Client: What chemical problem does this site pose? My target is an ABC transporter related protein from Frankiaceae: MTHGANPRAGEVRLVGLTHHLPGAPGAALVGVDLSVAAGQSLALVGPVGAGKTTVLRLVAGLETPTDGHALVDGVDVAGLSVARRPVAAVFGRYGLFPFLDVAANVAFGLRGGAPELRGRAPATPAGQAGTSRRVREALELVRMGDYARRRPPQLSAAHQQRVAIARALVRRPKVLVLDEPLGTLDDEGLRVRLAEDLRVLHRQVGVTLLYATRSAGEASAVADRVAVLAEGRLVLEARPADDAVARSDGAEDHTDAVSTGDALLTEDDGTDAGAPAA

My starting minibinder has 69 residues: MNLREFKAYLRLFRIFFRALRAYSSSSSGDSSSSSPGFRIKDEESFRILRKIVRKFLKEFKKSLRKEKR

Consultant: The binder has to cover hydrophobic strands while accommodating the charged, mostly acidic residues around them. It approaches them with two helices and a connecting loop. All structures and outcomes here are computed, and none has been measured in an experiment.

Client: What does L64F do in the binder's second helix?

Consultant: Predicted binding is about the same. Neither leucine nor phenylalanine keeps a steady contact with the target, so the ring appears to add little. The starting design remains the parent, the best design so far, on which substitutions are made.

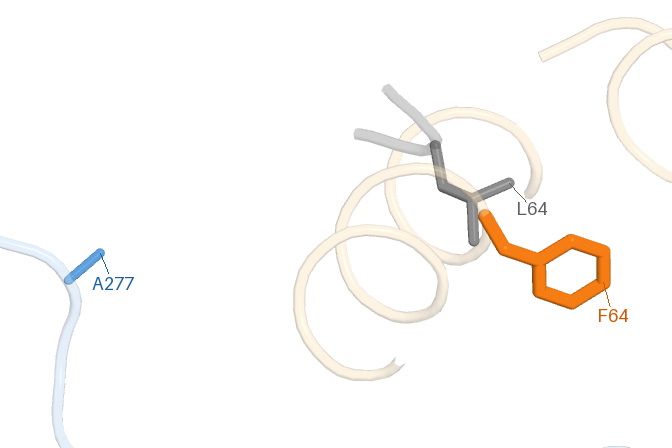
L64F is shown with target A277, with the old side chain gray, the new one orange and the target blue. Here and below, any dashes link polar atoms that lie close in one sampled model; some don't hold up in repeat predictions, and the text doesn't count them.

Client: And I48W, in the same helix?

Consultant: It is predicted to destabilize the complex greatly. I48 rests against target E231 and V235, whereas the tryptophan design has no reliable bound arrangement. The broad indole ring may be too large for that space, and isoleucine stays.

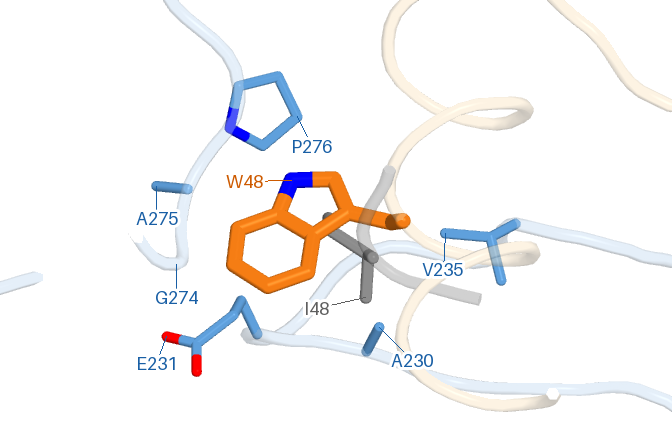
I48W is shown with target A230, E231 and V235.

Client: What about its neighbor, L49F?

Consultant: Predicted binding is stronger. Both side chains contact target V228, V235 and L236, but the ring probably fills this hydrophobic strand surface more completely. Elsewhere, binder R50 gains contact with target L265 and binder R54 pairs with target D269, while binder R14 loses its salt bridge to target D249. This design becomes the parent.

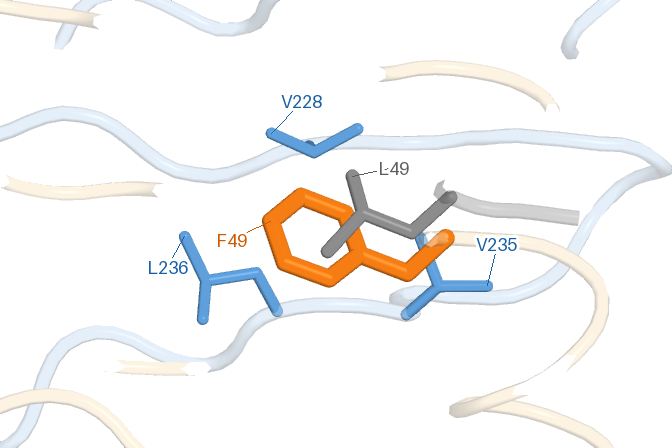
L49F is shown with target V228, V235 and L236.

Client: How does a charge reversal, E44R, fare in the second helix?

Consultant: It is predicted to be tolerated, with no real gain. The parent's E44 forms a salt bridge with target R233, and arginine lies against that residue despite their like charges. The bridge therefore seems dispensable. The parent is unchanged.

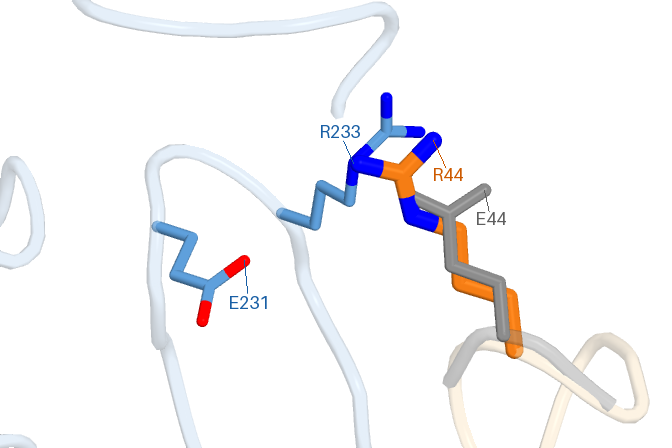
E44R is shown with target E231 and R233.

Client: Suppose R11L in the first helix comes with I48R and R50E in the second.

Consultant: That is expected to hurt badly. In the parent, R11 hydrogen-bonds to the backbone of target S220, I48 contacts target E231 and V235, and R50 pairs with target D269. The new design cannot be placed with confidence. Charge beside a valine, or acid facing acid, could be costly, but the effects cannot be separated. None is kept.

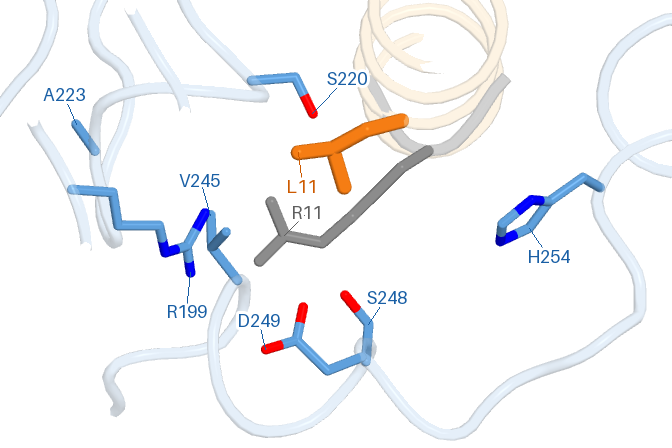
R11L, laid onto the parent's pose, is shown with target R199, S220 and D249.

Client: And R11S alone?

Consultant: It is predicted to be highly damaging, so the parent stays. R11 reaches the backbone of target S220 despite the like charge of target R199 nearby; with serine, no dependable binding mode emerges. The position may need length, positive charge or both.

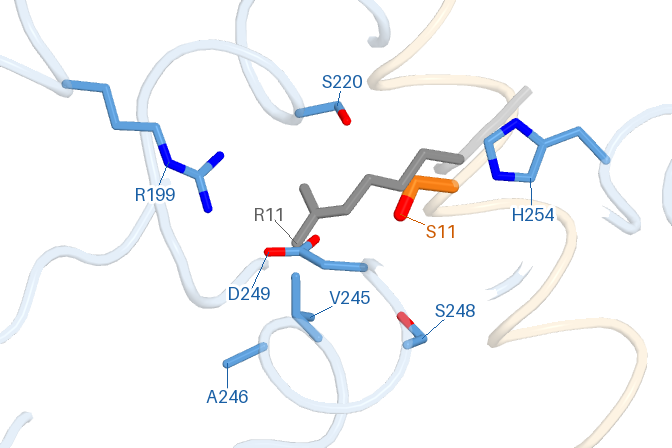
R11S, laid onto the parent's pose, is shown with target R199, S220 and D249.

Client: What happens with F16W, F38E and S45M together?

Consultant: Predicted binding is far weaker, and they are dropped. F16 in the first helix covers target V228 and L236, F38 in the loop meets target L236 and V245, and S45 in the second helix touches target V235. The altered binder has no convincing placement. Crowding or a charge on this nonpolar surface could be responsible, though no single substitution can be blamed.

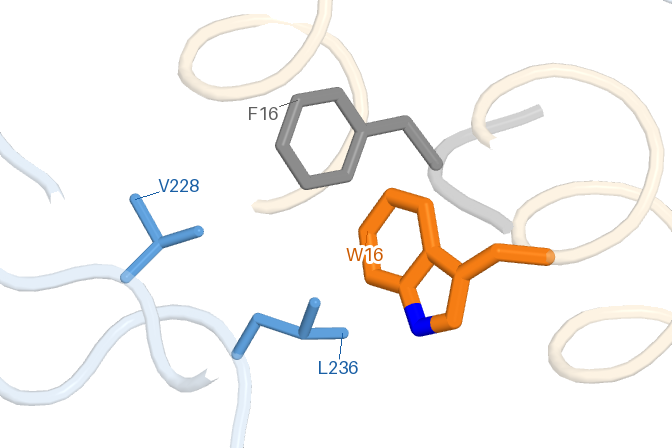
F16W, laid onto the parent's pose, is shown with target V228 and L236.

Client: How about F13L, I40L and E44Q?

Consultant: The combination is computed to be very unfavorable and is set aside. In the parent, F13 in the first helix has no steady target contact, I40 in the loop grazes target V235 and L236, and E44 pairs with target R233. The changes are chemically modest, yet the bound arrangement becomes uncertain, and those contacts do not say why.

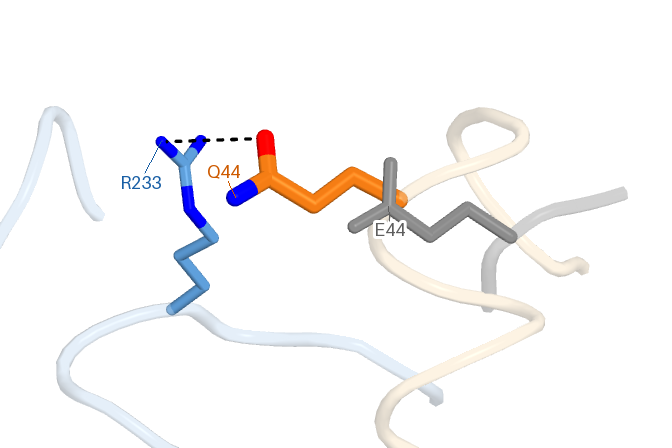
E44Q is shown with target R233.

Client: What does F13L do by itself?

Consultant: It is expected to hurt, though less than the combination. Neither residue holds a steady target contact, but binder F17 loses touch with target A257. Perhaps the ring supports neighboring side chains or the binder's fold. F13 stays.

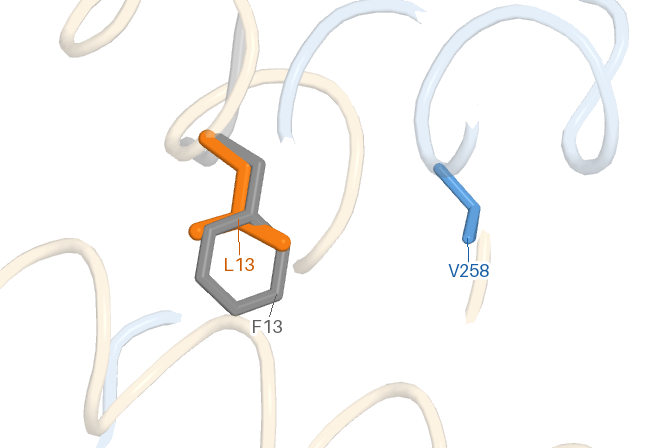
F13L is shown with target V258.

Client: And L20K, P36E and E44S?

Consultant: Together they are predicted to destabilize the complex severely. L20 in the first helix brushes target L264 and L265, P36 in the loop skims target A244, and E44 bridges to target R233. No trustworthy pose remains afterward. Lysine beside leucines is one possible cost, but it is not isolated here. The parent stands.

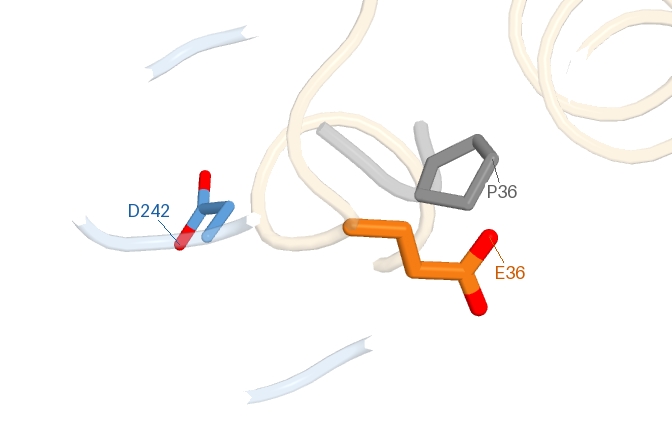
P36E is shown with target D242.

Client: What about K61T in the second helix?

Consultant: Predicted binding hardly changes. Lysine only grazes target D262 in this parent, and threonine has no lasting contact, so there seems little to lose. K61 is retained.

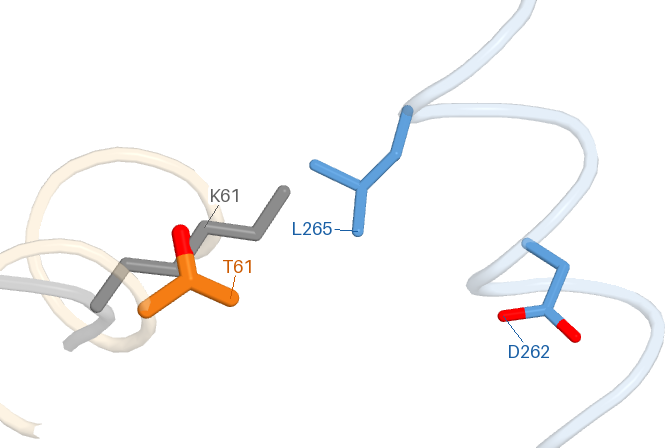
K61T is shown with target D262 and L265.

Client: How do L10K and R11K in the first helix fare with F56Y in the second?

Consultant: They are predicted to stabilize the complex, and all enter the parent. K10 hydrogen-bonds to target H254, where leucine simply rests against it. Y56 keeps the contact with target V45, trades target A216 for R214, and hydrogen-bonds to the R214 backbone, which the phenylalanine side chain cannot do. K11 stays near target R199 but lacks arginine's bond to target S220, suggesting that this bond is not essential. The new polar contacts may help, but the credit belongs to the set.

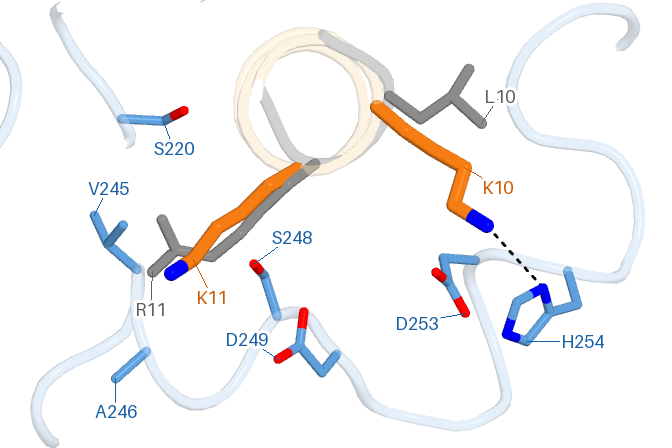
R11K and L10K are shown with target S220, D249, D253 and H254.

Client: What does F49Y do?

Consultant: It is computed to be strongly unfavorable. F49 lies against target V228, V235 and L236, while the tyrosine design finds no reliable fit. Burying a hydroxyl among these side chains probably strips away its water without supplying a hydrogen-bond partner. Phenylalanine stays.

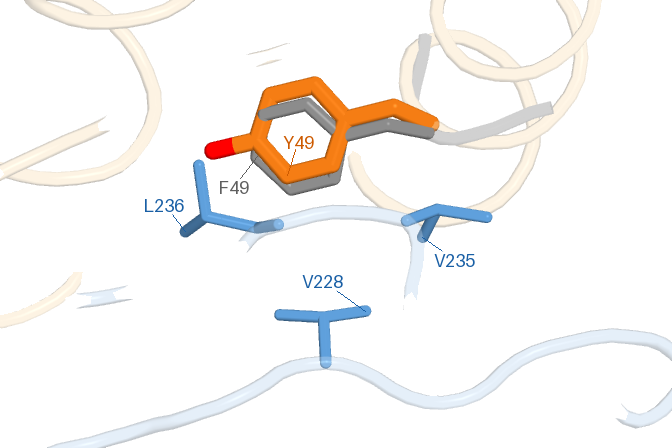
F49Y is shown with target V228, V235 and L236.

Client: And L20V in the first helix?

Consultant: That is predicted to be tolerated, without an advantage. Leucine lightly touches target L264 and L265, and valine settles against L264. Binder F17, R21 and L57 also gain contacts, so added contacts need not mean a better design. The parent keeps L20.

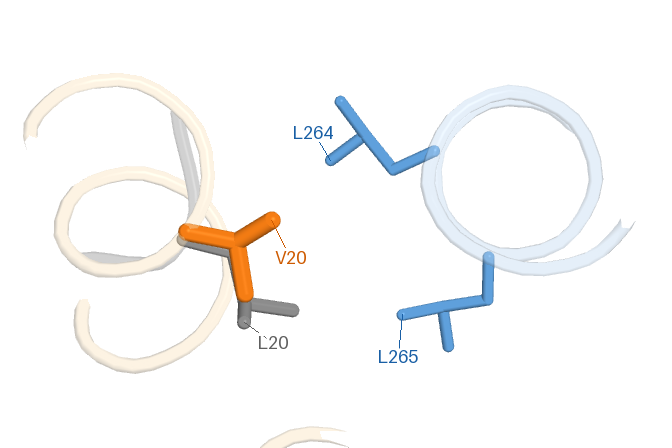
L20V is shown with target L264 and L265.

Client: What about R4H, I40F and E44D?

Consultant: Predicted binding is much weaker, and none carries forward. R4 in the first helix lies along target V192 and R193 and forms a salt bridge with target E196. Binder I40 contacts target L236, and E44 pairs with target R233. The new design's placement is unresolved. Histidine is shorter and mostly neutral, so it may lose the bridge, but the other substitutions could matter as much.

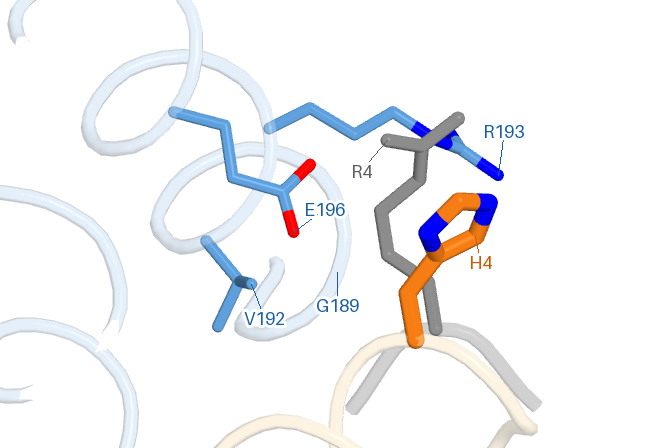
R4H is shown with target G189, V192, R193 and E196.

Client: How does Y9T fare in the first helix?

Consultant: It is predicted to be advantageous and joins the parent. Tyrosine presses against target A216 and G217, whereas threonine only brushes them and S220. Meanwhile binder A19 gains contact with target L236, and binder K51 forms a salt bridge with target E231. A smaller residue may let the binder seat better, although the local contacts alone do not explain the gain.

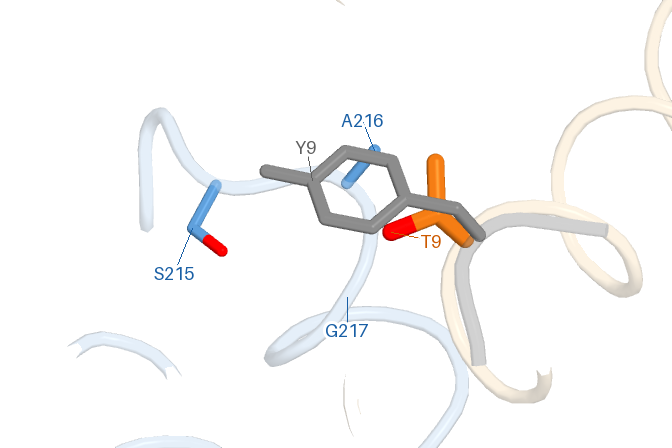
Y9T is shown with target S215, A216 and G217.

Client: And A8N beside it?

Consultant: It is expected to make little difference. Asparagine keeps alanine's contact with target G217 and backbone hydrogen bond to target S220, adding a hydrogen bond to target E196 and contact with target A221. Binder A19 loses target L236, which may offset those gains. A8 stays.

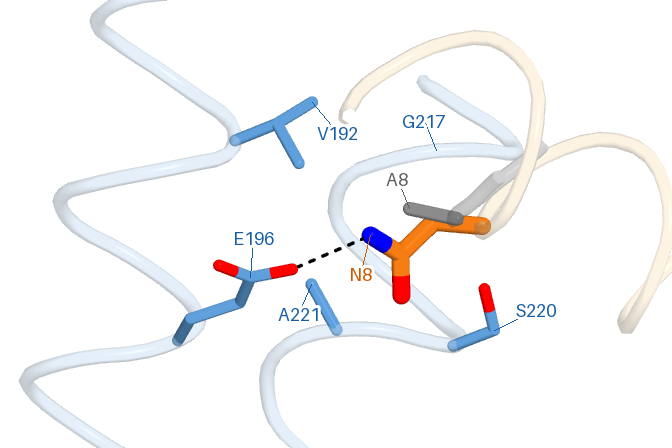
A8N is shown with target E196, G217, S220 and A221.

Client: Which design is best overall?

Consultant: The one carrying Y9T, L10K, R11K, L49F and F56Y, whose predicted binding is far stronger than the start's, with a confidently modelled interface: MNLREFKATKKLFRIFFRALRAYSSSSSGDSSSSSPGFRIKDEESFRIFRKIVRKYLKEFKKSLRKEKR

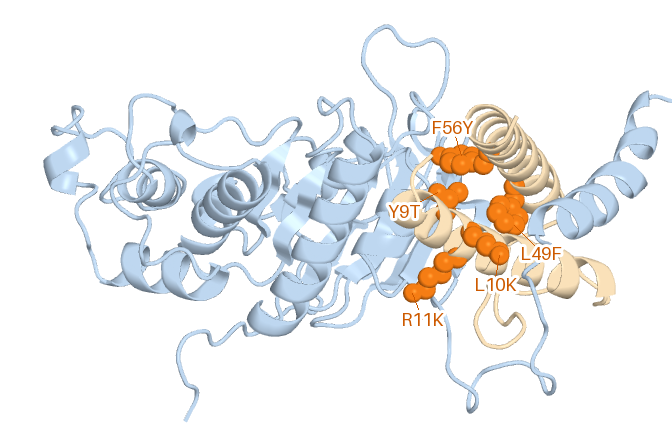
The whole final complex is shown with the target pale blue, the binder pale orange and side chains that differ from the start as orange spheres.

Client: So what does this target want from a binder?

Consultant: The predictions favor a hydrophobic center, with binder F16, I40, I48 and F49 covering target V228, V235 and L236. Position 49 does best with phenylalanine among the residues compared. Around that center, the modelled binder sets R4, R39, K41, R50, K51, R54 and K61 against target acids, though not every bridge need matter. The predictions also favor threonine over tyrosine at binder position 9, a long positive side chain at 11, phenylalanine at 13, and K10, K11 and Y56 as a group.

Binder positions 8, 20, 44, 61 and 64 appear to accept the single substitutions made there. The predictions argue against a hydroxyl on the ring at 49, tryptophan at 48 and serine at 11. Less certainly, since those changes come in combinations, they argue against adding charge or further bulk over the hydrophobic strands.